# Designing a minibinder against the ribonuclease VapC

The target was a bacterial VapC ribonuclease, from a family known as the toxins of toxin–antitoxin systems. The site combined a helix face with neighboring loops and carried several acidic side chains. All structures and effects on binding described here came from computational prediction, and none was measured.

Target sequence: MTRYLCDTNCLIASVCDWHEHHARTHAEVQRRNRAGQQLVLATHSLAEIYAVLTRLPPPRRMRGQDALTLIEGNWSDTPATHLTARETWDALRSAQLRNVRGGQMYDALIATAALKARSSAILTWNHRNFEPFAGDIRIESPP

Starting binder, 67 residues: MDEEDVERLERLFSRGRIPELREAIRKLMEEIGLDEEEIARRLGRRDPRLQRQVLRIYREIAREEAQ

In silico complex, binder last:
């Protein structure tokens, strides 16, 4: 079974119709589902989605209970790959060697989870954030 | 709860419009006395994911109003 991960922005785009990329991201995720591809989450993406949704500018900002409802409603049955403490330390060391900075660290954790899950690809609108990992896993964008 | 109400809840949920979904549920509780039995009857076999989230929101609203 072909597996892929989305970065946090793609996950939000795929389920929130206010997102500028919603139509294209939603359609691509649906196409992959119909083709038998399995979406897998990095576990920290759930927390990052919550953080993003609860800090949107008004009127888009969600209360925590609404953010949790959206997350649970869309992904409670989706397989998720967690990183152990040791694996997280390894990811930090790898990120330092690759000169990862700032918020890119969360993308580095997504890439690490994708490799752990033996996924074929990462779906993202921010290809540049994943370029350090492009030799190890395909970096794809919705068409 | 009629078919139009159900379709509206489905649209709001599928589009990620959770605050609006919450308000739609609140109005149904006020206007038609929506309860857990009706949520289960109308949504249970049709869309179990939607049923779970509507029930969660229903219970959150009910807890707030008991305060």
């Amino acid at each position: 079974m072909t597996r892929y991960l989305c970065d946090t922005n793609c996950l939000i785009a795929s389920v929130c119709d206010w997102h500028e990329h919603h139509a294209r991201t939603h359609a691509e995720v649906q196409r992959r589902n119909r083709a038998g591809q399995q979406l897998v989450l990095a576990t920290h993406s759930l927390a990052e989605i919550y953080a993003v949704l609860t800090r949107l500018p008004p009127p888009r900002r969600m209360r925590g209970q609404d953010a949790l409802t959206l997350i649970e409603g869309n992904w409670s049955d989706t397989p998720a790959t967690h990183l152990t403490a040791r694996e997280t330390w390894d990811a930090l060391r790898s990120a330092q060697l690759r000169n990862v900075r700032g918020g890119q660290m969360y993308d580095a954790l997504i890439a690490t989870a994708a490799l752990k899950a033996r996924s074929s690809a990462i779906l993202t609108w921010n290809h540049r954030n994943f370029e350090p990992f492009a030799g190890d896993i395909r970096i794809e964008s919705p068409p | 709860m009629d078919e139009e109400d159900v379709e509206r809840l489905e649209r709001l949920f599928s589009r990620g419009r959770i605050p609006e979904l919450r308000e739609a549920i609140r109005k149904l509780m006020e206007e038609i006395g929506l309860d857990e039995e009706e949520i289960a009857r109308r949504l249970g076999r049709r869309d179990p994911r939607l049923q779970r989230q509507v029930l969660r929101i229903y219970r959150e609203i009910a807890r707030e109003e008991a305060q």

The binder's F13, I18, Q53 and I57 lay against a target patch formed by T69, L70 and G73, while its P19 met target D66 and its E60 met target Q65. Binder R15 and G16 made backbone hydrogen bonds with target D17 and V15, respectively. Binder R17, R22, R52 and R56 formed salt bridges with target D17, D66, D77 and E72, in that order.

Each variant was built on and compared with the current lead, the best design up to that point. All edits were to the binder.

## 1. D35T

D35T was predicted to be harmless, and the starting design remained the lead. Neither aspartate nor threonine kept a steady contact with the target from this loop position, which probably explained the indifference to losing a charge.

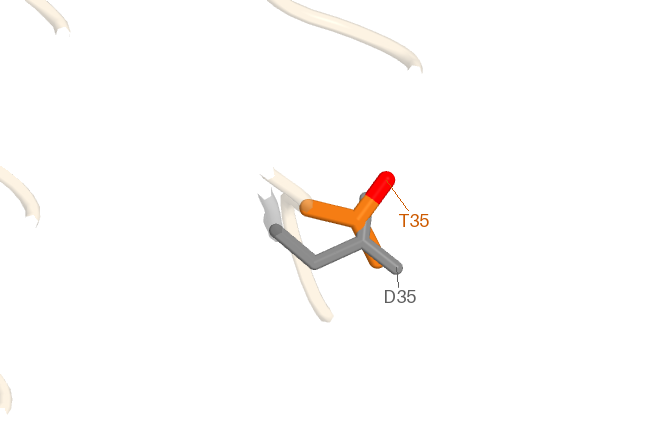
D35T is shown with no target residue near enough to draw; in close-ups the old side chain is gray, the new one orange and target residues blue. Each close-up shows one of several predicted models, with close polar atoms joined by dashes; the text follows the consensus of the predictions, so the two can differ.

## 2. G16Y, Q53L, R56Q

This variant came out far behind in the prediction and could not be placed reliably on the target. The edits put a ring on the loop glycine bonded to target V15, made position 53 nonpolar and removed the charge paired with target E72. Crowding at the loop or the missing charge could have been responsible.

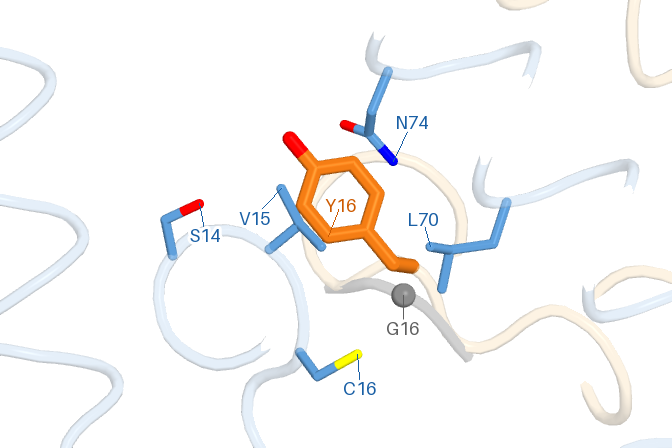
G16Y, laid onto the earlier design's pose, is shown with target V15, C16, L70 and N74.

## 3. Q53I

Q53I was predicted to boost binding and became the current lead. In helix 4, isoleucine lay against target T69 and G73, just as glutamine had. A branched hydrocarbon probably suited the threonine methyl group and the exposed surface at the glycine better than a flexible polar amide did.

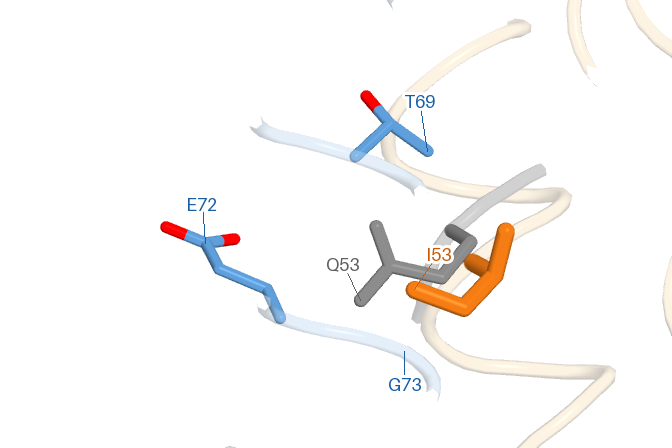
Q53I is shown with target T69, E72 and G73.

## 4. S14V, G16V, R49H

With these edits the modelled interface deteriorated sharply, leaving no dependable pose. Binder S14 had only grazed target V15, and R49 had only brushed target G73 and N74. G16 was the likeliest suspect, since valine restricts the backbone and could have disturbed its hydrogen bond to target V15, but the edits were not separated.

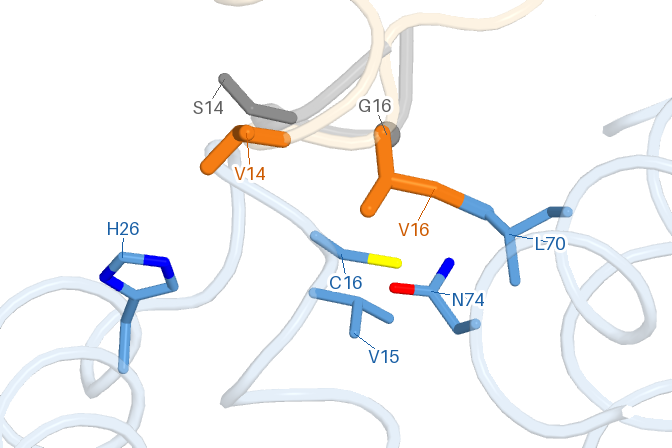
G16V and S14V are shown with target V15, C16, H26, L70 and N74.

## 5. D47N, I53Q, R56K

The variant was predicted to bind more weakly. Loop position 47 had no steady target contact either way, and K56 kept the arginine's hydrogen bond to target T69 and salt bridge to target E72. Q53 still touched target G73 but no longer T69, pointing to the loss of isoleucine as the probable cause.

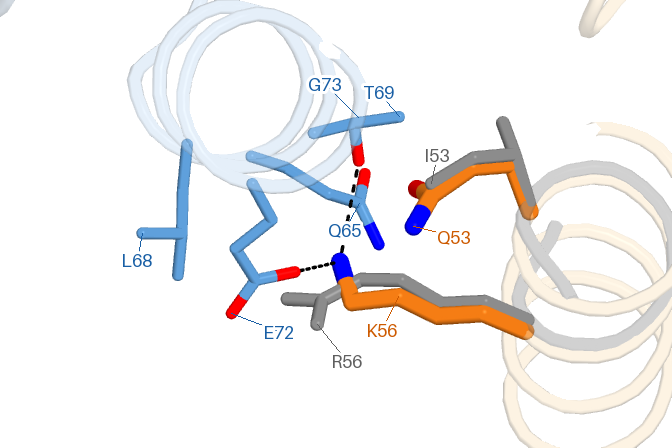
R56K and I53Q are shown with target Q65, L68, T69, E72 and G73.

## 6. F13Q, I18N, P19T

Together these edits were predicted to be very harmful, and the binder's placement became uncertain. F13 had covered target G73, while I18 and P19, at the start of helix 2, had rested on target D66, with I18 also reaching T69 and L70. Making all three polar plausibly stripped away much of the nonpolar contact surface.

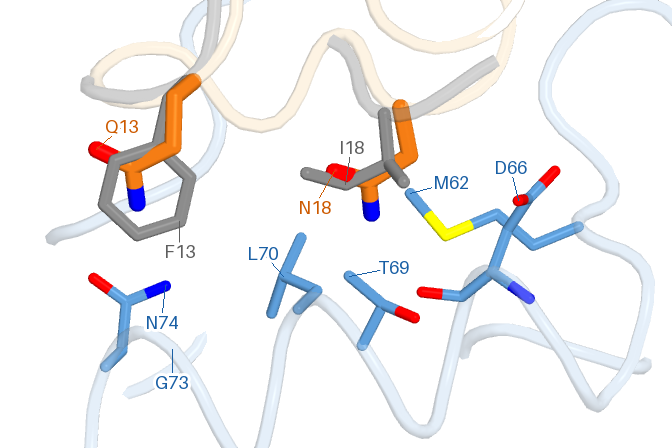
I18N and F13Q, laid onto the earlier design's pose, are shown with target D66, T69, L70 and G73.

## 7. G16L, P19H, I53T

The prediction put this variant far behind, with no trustworthy pose. Leucine added bulk beside target V15, histidine replaced the rigid proline against target D66, and threonine offered less hydrocarbon to target T69 and G73. Any of these changes could have unseated the binder.

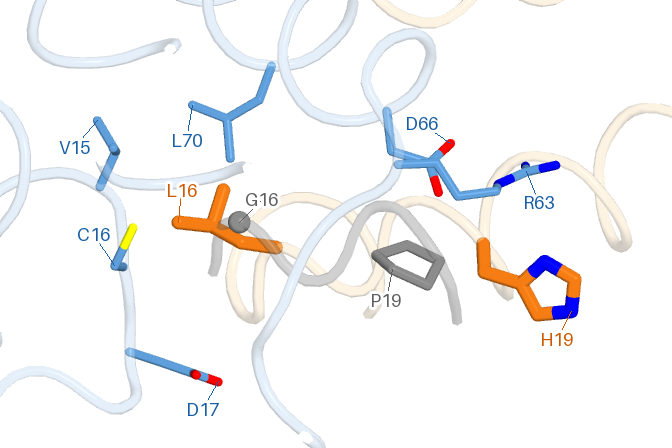
G16L and P19H are shown with target V15, C16, D17, D66 and L70.

## 8. G16V, I18Y, R56Y

This combination was predicted to diminish binding greatly and gave no reliable complex. G16 again gained a side chain, a large ring replaced I18 against target D66, T69 and L70, and tyrosine at 56 could not supply a salt bridge to target E72. Crowding and lost charge were both plausible causes.

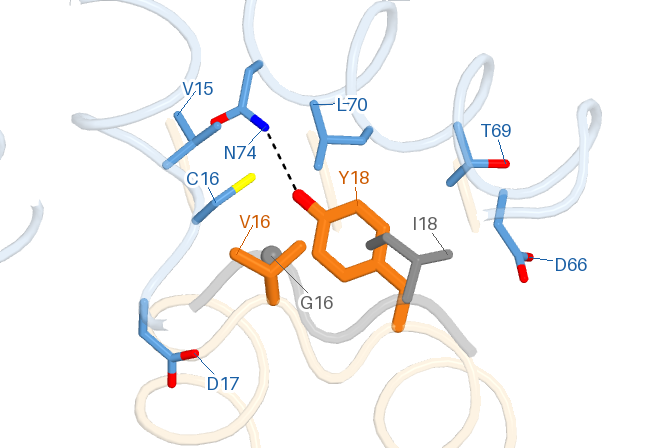
I18Y and G16V are shown with target V15, D66, T69 and L70.

## 9. R15K, R17L, I18V

These edits came out far behind in the prediction, which settled on no convincing pose. R15K preserved the charge beside target D17, and I18V trimmed the side chain lying over target T69 and L70. R17L was chemically the most drastic, removing a salt-bridge partner for target D17, though its share of the loss was unknown.

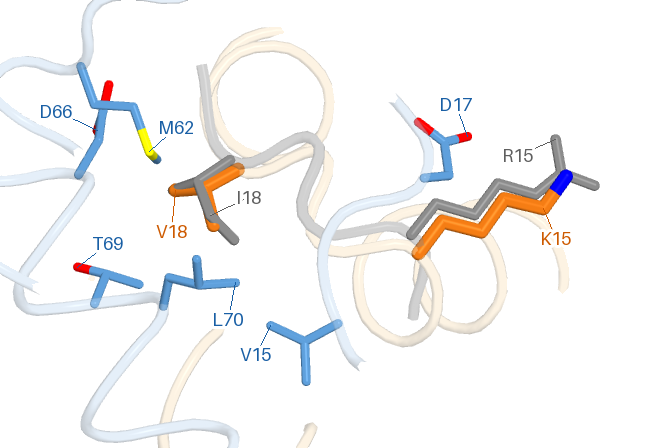
I18V and R15K are shown with target V15, D17, D66, T69 and L70.

## 10. R15G

The modelled interface improved with R15G, which joined Q53I in the current lead. Glycine gave up the arginine's side-chain contact with target D17 but kept the backbone hydrogen bond. The contacts alone did not explain the gain. Glycine may have let the end of helix 1 turn into the loop with less strain.

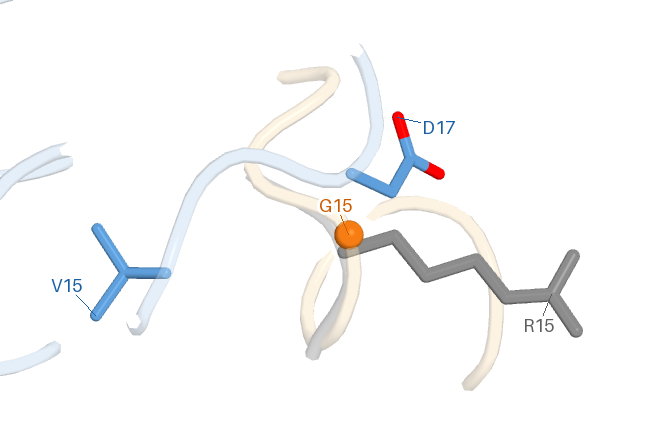
R15G is shown with target V15 and D17.

## 11. M29I

M29I made no appreciable difference to the prediction and was not carried forward. This helix 2 position had no steady target contact before or after, and the binder apparently tolerated one hydrophobic residue in place of another.

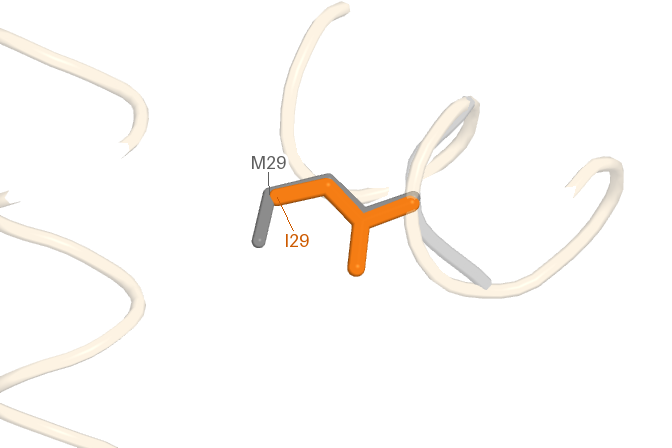
M29I is shown with no target residue near enough to draw.

## 12. R22V, R49Q, R52F

This variant was predicted to bind much more weakly. V22 lost the arginine's salt bridge to target D66 and its contact with target Q65, and binder E60 also lost its hydrogen bond to Q65. Q49 gained a hydrogen bond to the backbone of target G73, while F52 only skimmed target E72 and S76. R22V was the clearest suspect, although removing three positive charges near an acidic surface may also have mattered.

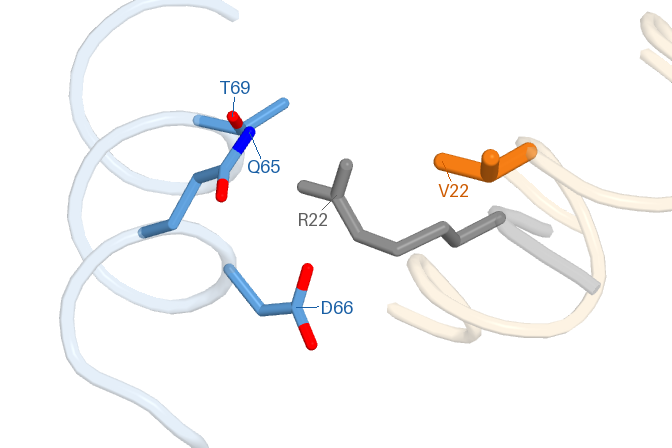
R22V is shown with target Q65, D66 and T69.

## 13. E4A, D35T, R56K

The variant came out ahead in the prediction and became the current lead, with all three edits retained. Positions 4 and 35 made no steady target contact. K56 kept the salt bridge to target E72 and added a hydrogen bond to target T69, which R56 had made in an earlier lead but lacked in the preceding one. That bond may have helped, as may shedding two negative charges, but no edit could be credited individually.

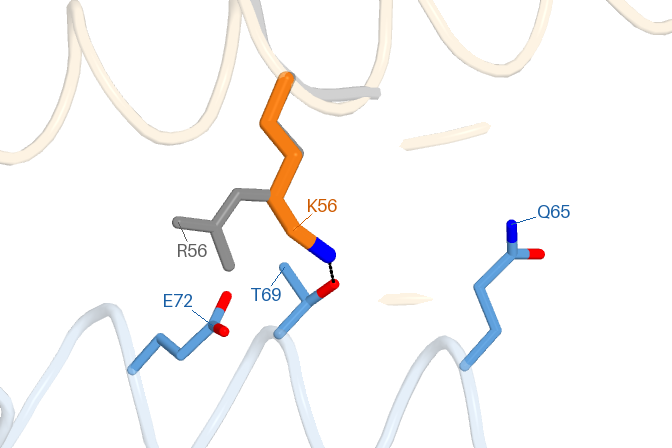
R56K is shown with target Q65, T69 and E72.

## 14. D2S, G15R, I53Q

These edits were predicted to diminish binding substantially. Position 2 stayed out of contact, and R15 again touched target D17. Q53 traded nonpolar contact with target T69 for a hydrogen bond to its backbone. Binder R17 lost its contact with target W18, and K56 its bond to target T69. The decline was consistent with undoing two earlier gains at once.

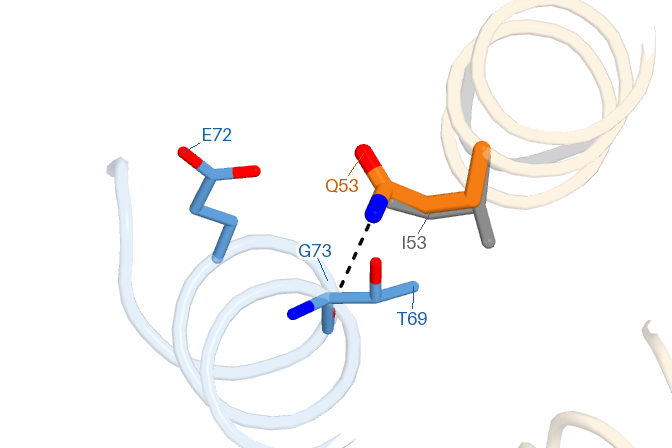
I53Q is shown with target T69, E72 and G73.

## 15. F13N, I57S, E60M

The modelled interface deteriorated badly with this set. The smaller, polar N13 and S57 no longer reached target G73 and T69, respectively, and M60 touched target Q65 without hydrogen bonding to it. Binder I53 and K56 also lost their contacts with target T69, and R22 left target Q65 and lay near the like charge of target R63. The spread of losses suggested that these contacts supported one another.

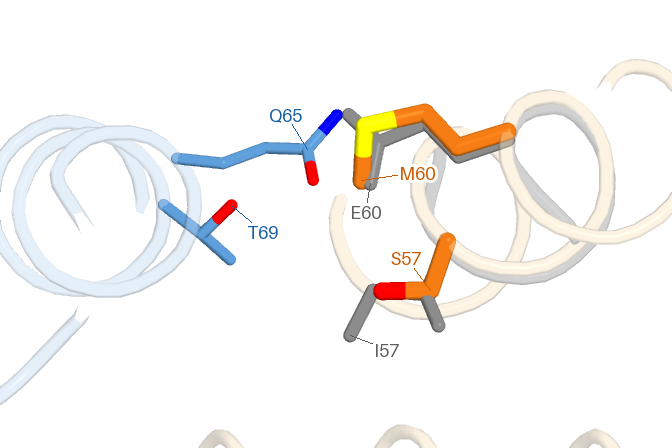
E60M and I57S are shown with target Q65 and T69.

## 16. K56A

K56A alone was predicted to be very harmful. Alanine lost both the salt bridge to target E72 and the hydrogen bond to target T69, and binder R17 slipped off target W18. New contacts, from binder I18 to target M62 and from binder R49 to the backbone of target N74, did not compensate. Position 56 appeared to need a long, positively charged side chain.

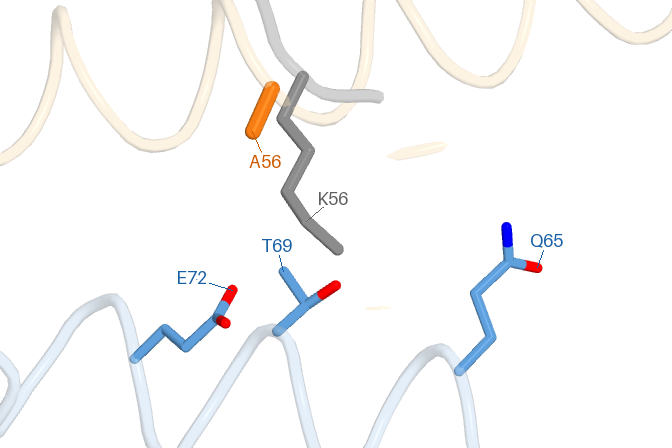
K56A is shown with target Q65, T69 and E72.

## 17. G15F, R49L, I53Q

This variant fell far behind in the prediction, without a credible pose. Phenylalanine replaced the glycine bonded to target D17, leucine removed the side chain that had hydrogen bonded to the backbone of target G73, and position 53 returned to glutamine. The result agreed with the earlier preferences at 15 and 53 but said little about 49.

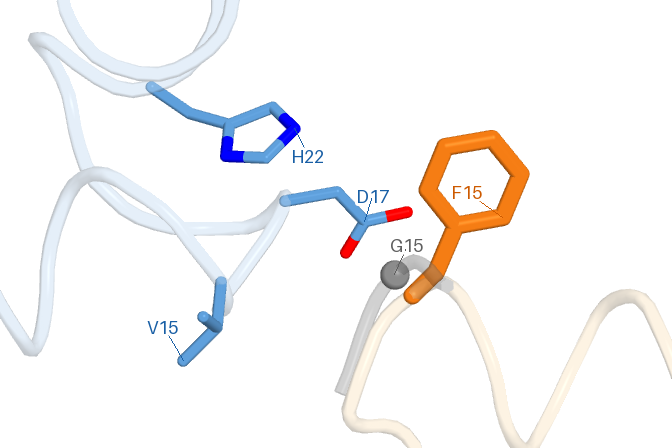
G15F is shown with target V15, D17 and H22.

## 18. E60N

E60N was predicted to weaken binding. The shorter, neutral asparagine still touched target Q65 but lost the hydrogen bond. Binder P19 lost contact with target D66, K56 lost its bond to target T69, and R22 left target Q65 and lay near target R63. Similar changes had accompanied E60M, suggesting that glutamate helped hold this edge of the interface in place.

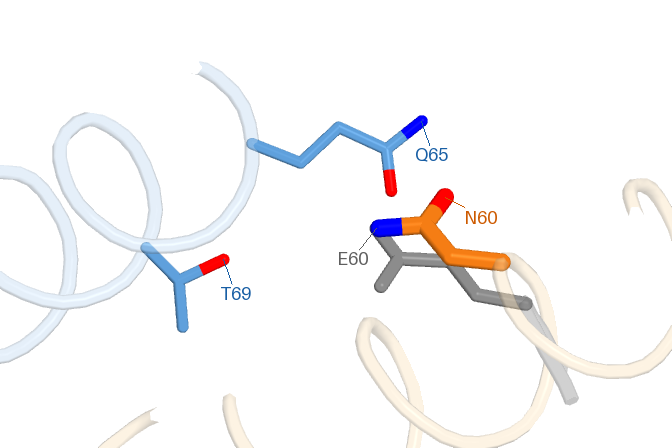
E60N is shown with target Q65 and T69.

## 19. G15S, R17Y, K56R

The combination was predicted to bind far more weakly, and its pose was unresolved. S15 gave up glycine's backbone freedom, and Y17 replaced an arginine that had paired with target D17 and leaned on target W18. Arginine at 56 had been compatible with earlier leads, so the edits at 15 and 17 were the likelier causes.

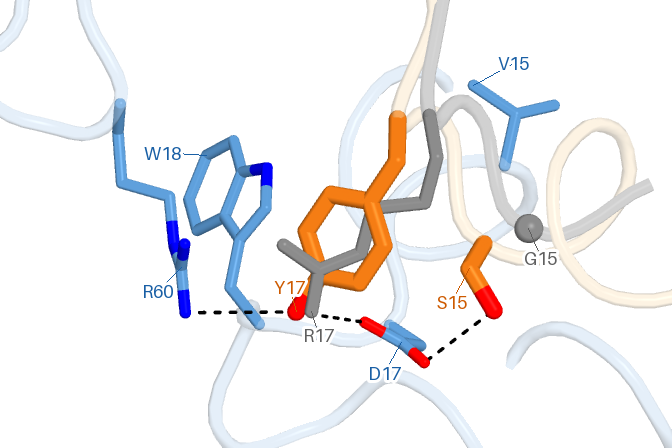
R17Y and G15S are shown with target V15, D17, W18 and R60.

## The final design

The best design was variant 13, carrying E4A, R15G, D35T, Q53I and R56K relative to the start. It came out far ahead of the starting binder in the prediction, with a confidently modelled interface.

Final sequence: MDEADVERLERLFSGGRIPELREAIRKLMEEIGLTEEEIARRLGRRDPRLQRIVLKIYREIAREEAQ

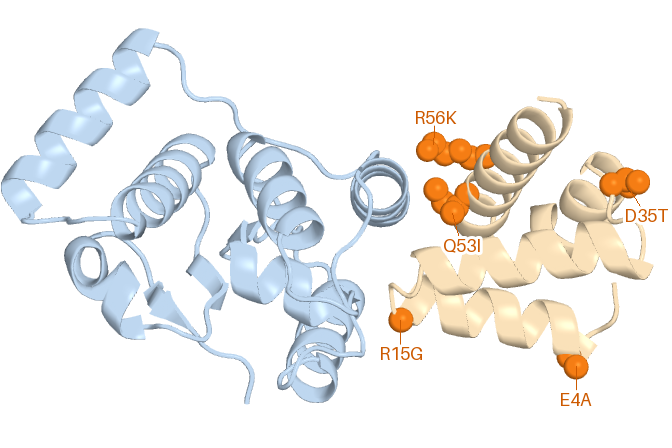
The whole final complex is shown with the target pale blue, the binder pale orange and side chains that differ from the start as orange spheres.

## What the predictions favored

Over target T69, L70 and G73, the predictions favored nonpolar cover from binder F13, I18, I53 and I57, with P19 alongside on target D66. Isoleucine in place of glutamine at 53 was supported by a single edit, while the other positions were changed only in combinations.

Beside target V15 and D17, they favored glycines at binder positions 15 and 16, making backbone hydrogen bonds. Every variant that replaced G16 lost a reliable pose, though each carried other edits too.

Around this center, they favored long, charged side chains. Binder K56 engaged target E72 and T69, and E60 hydrogen bonded to target Q65, with single edits supporting both. Binder R17, R22 and R52 paired with target D17, D66 and D77, and R49 reached the backbone of target G73, although their individual contributions remained uncertain.

The changes to avoid, on these predictions, were added bulk at the glycine pair, polar substitutions in the nonpolar patch, removal of positive charges facing the target's acids, and replacement of E60 with a shorter or neutral residue. Lone edits away from the interface, at binder positions 29 and 35, made little predicted difference.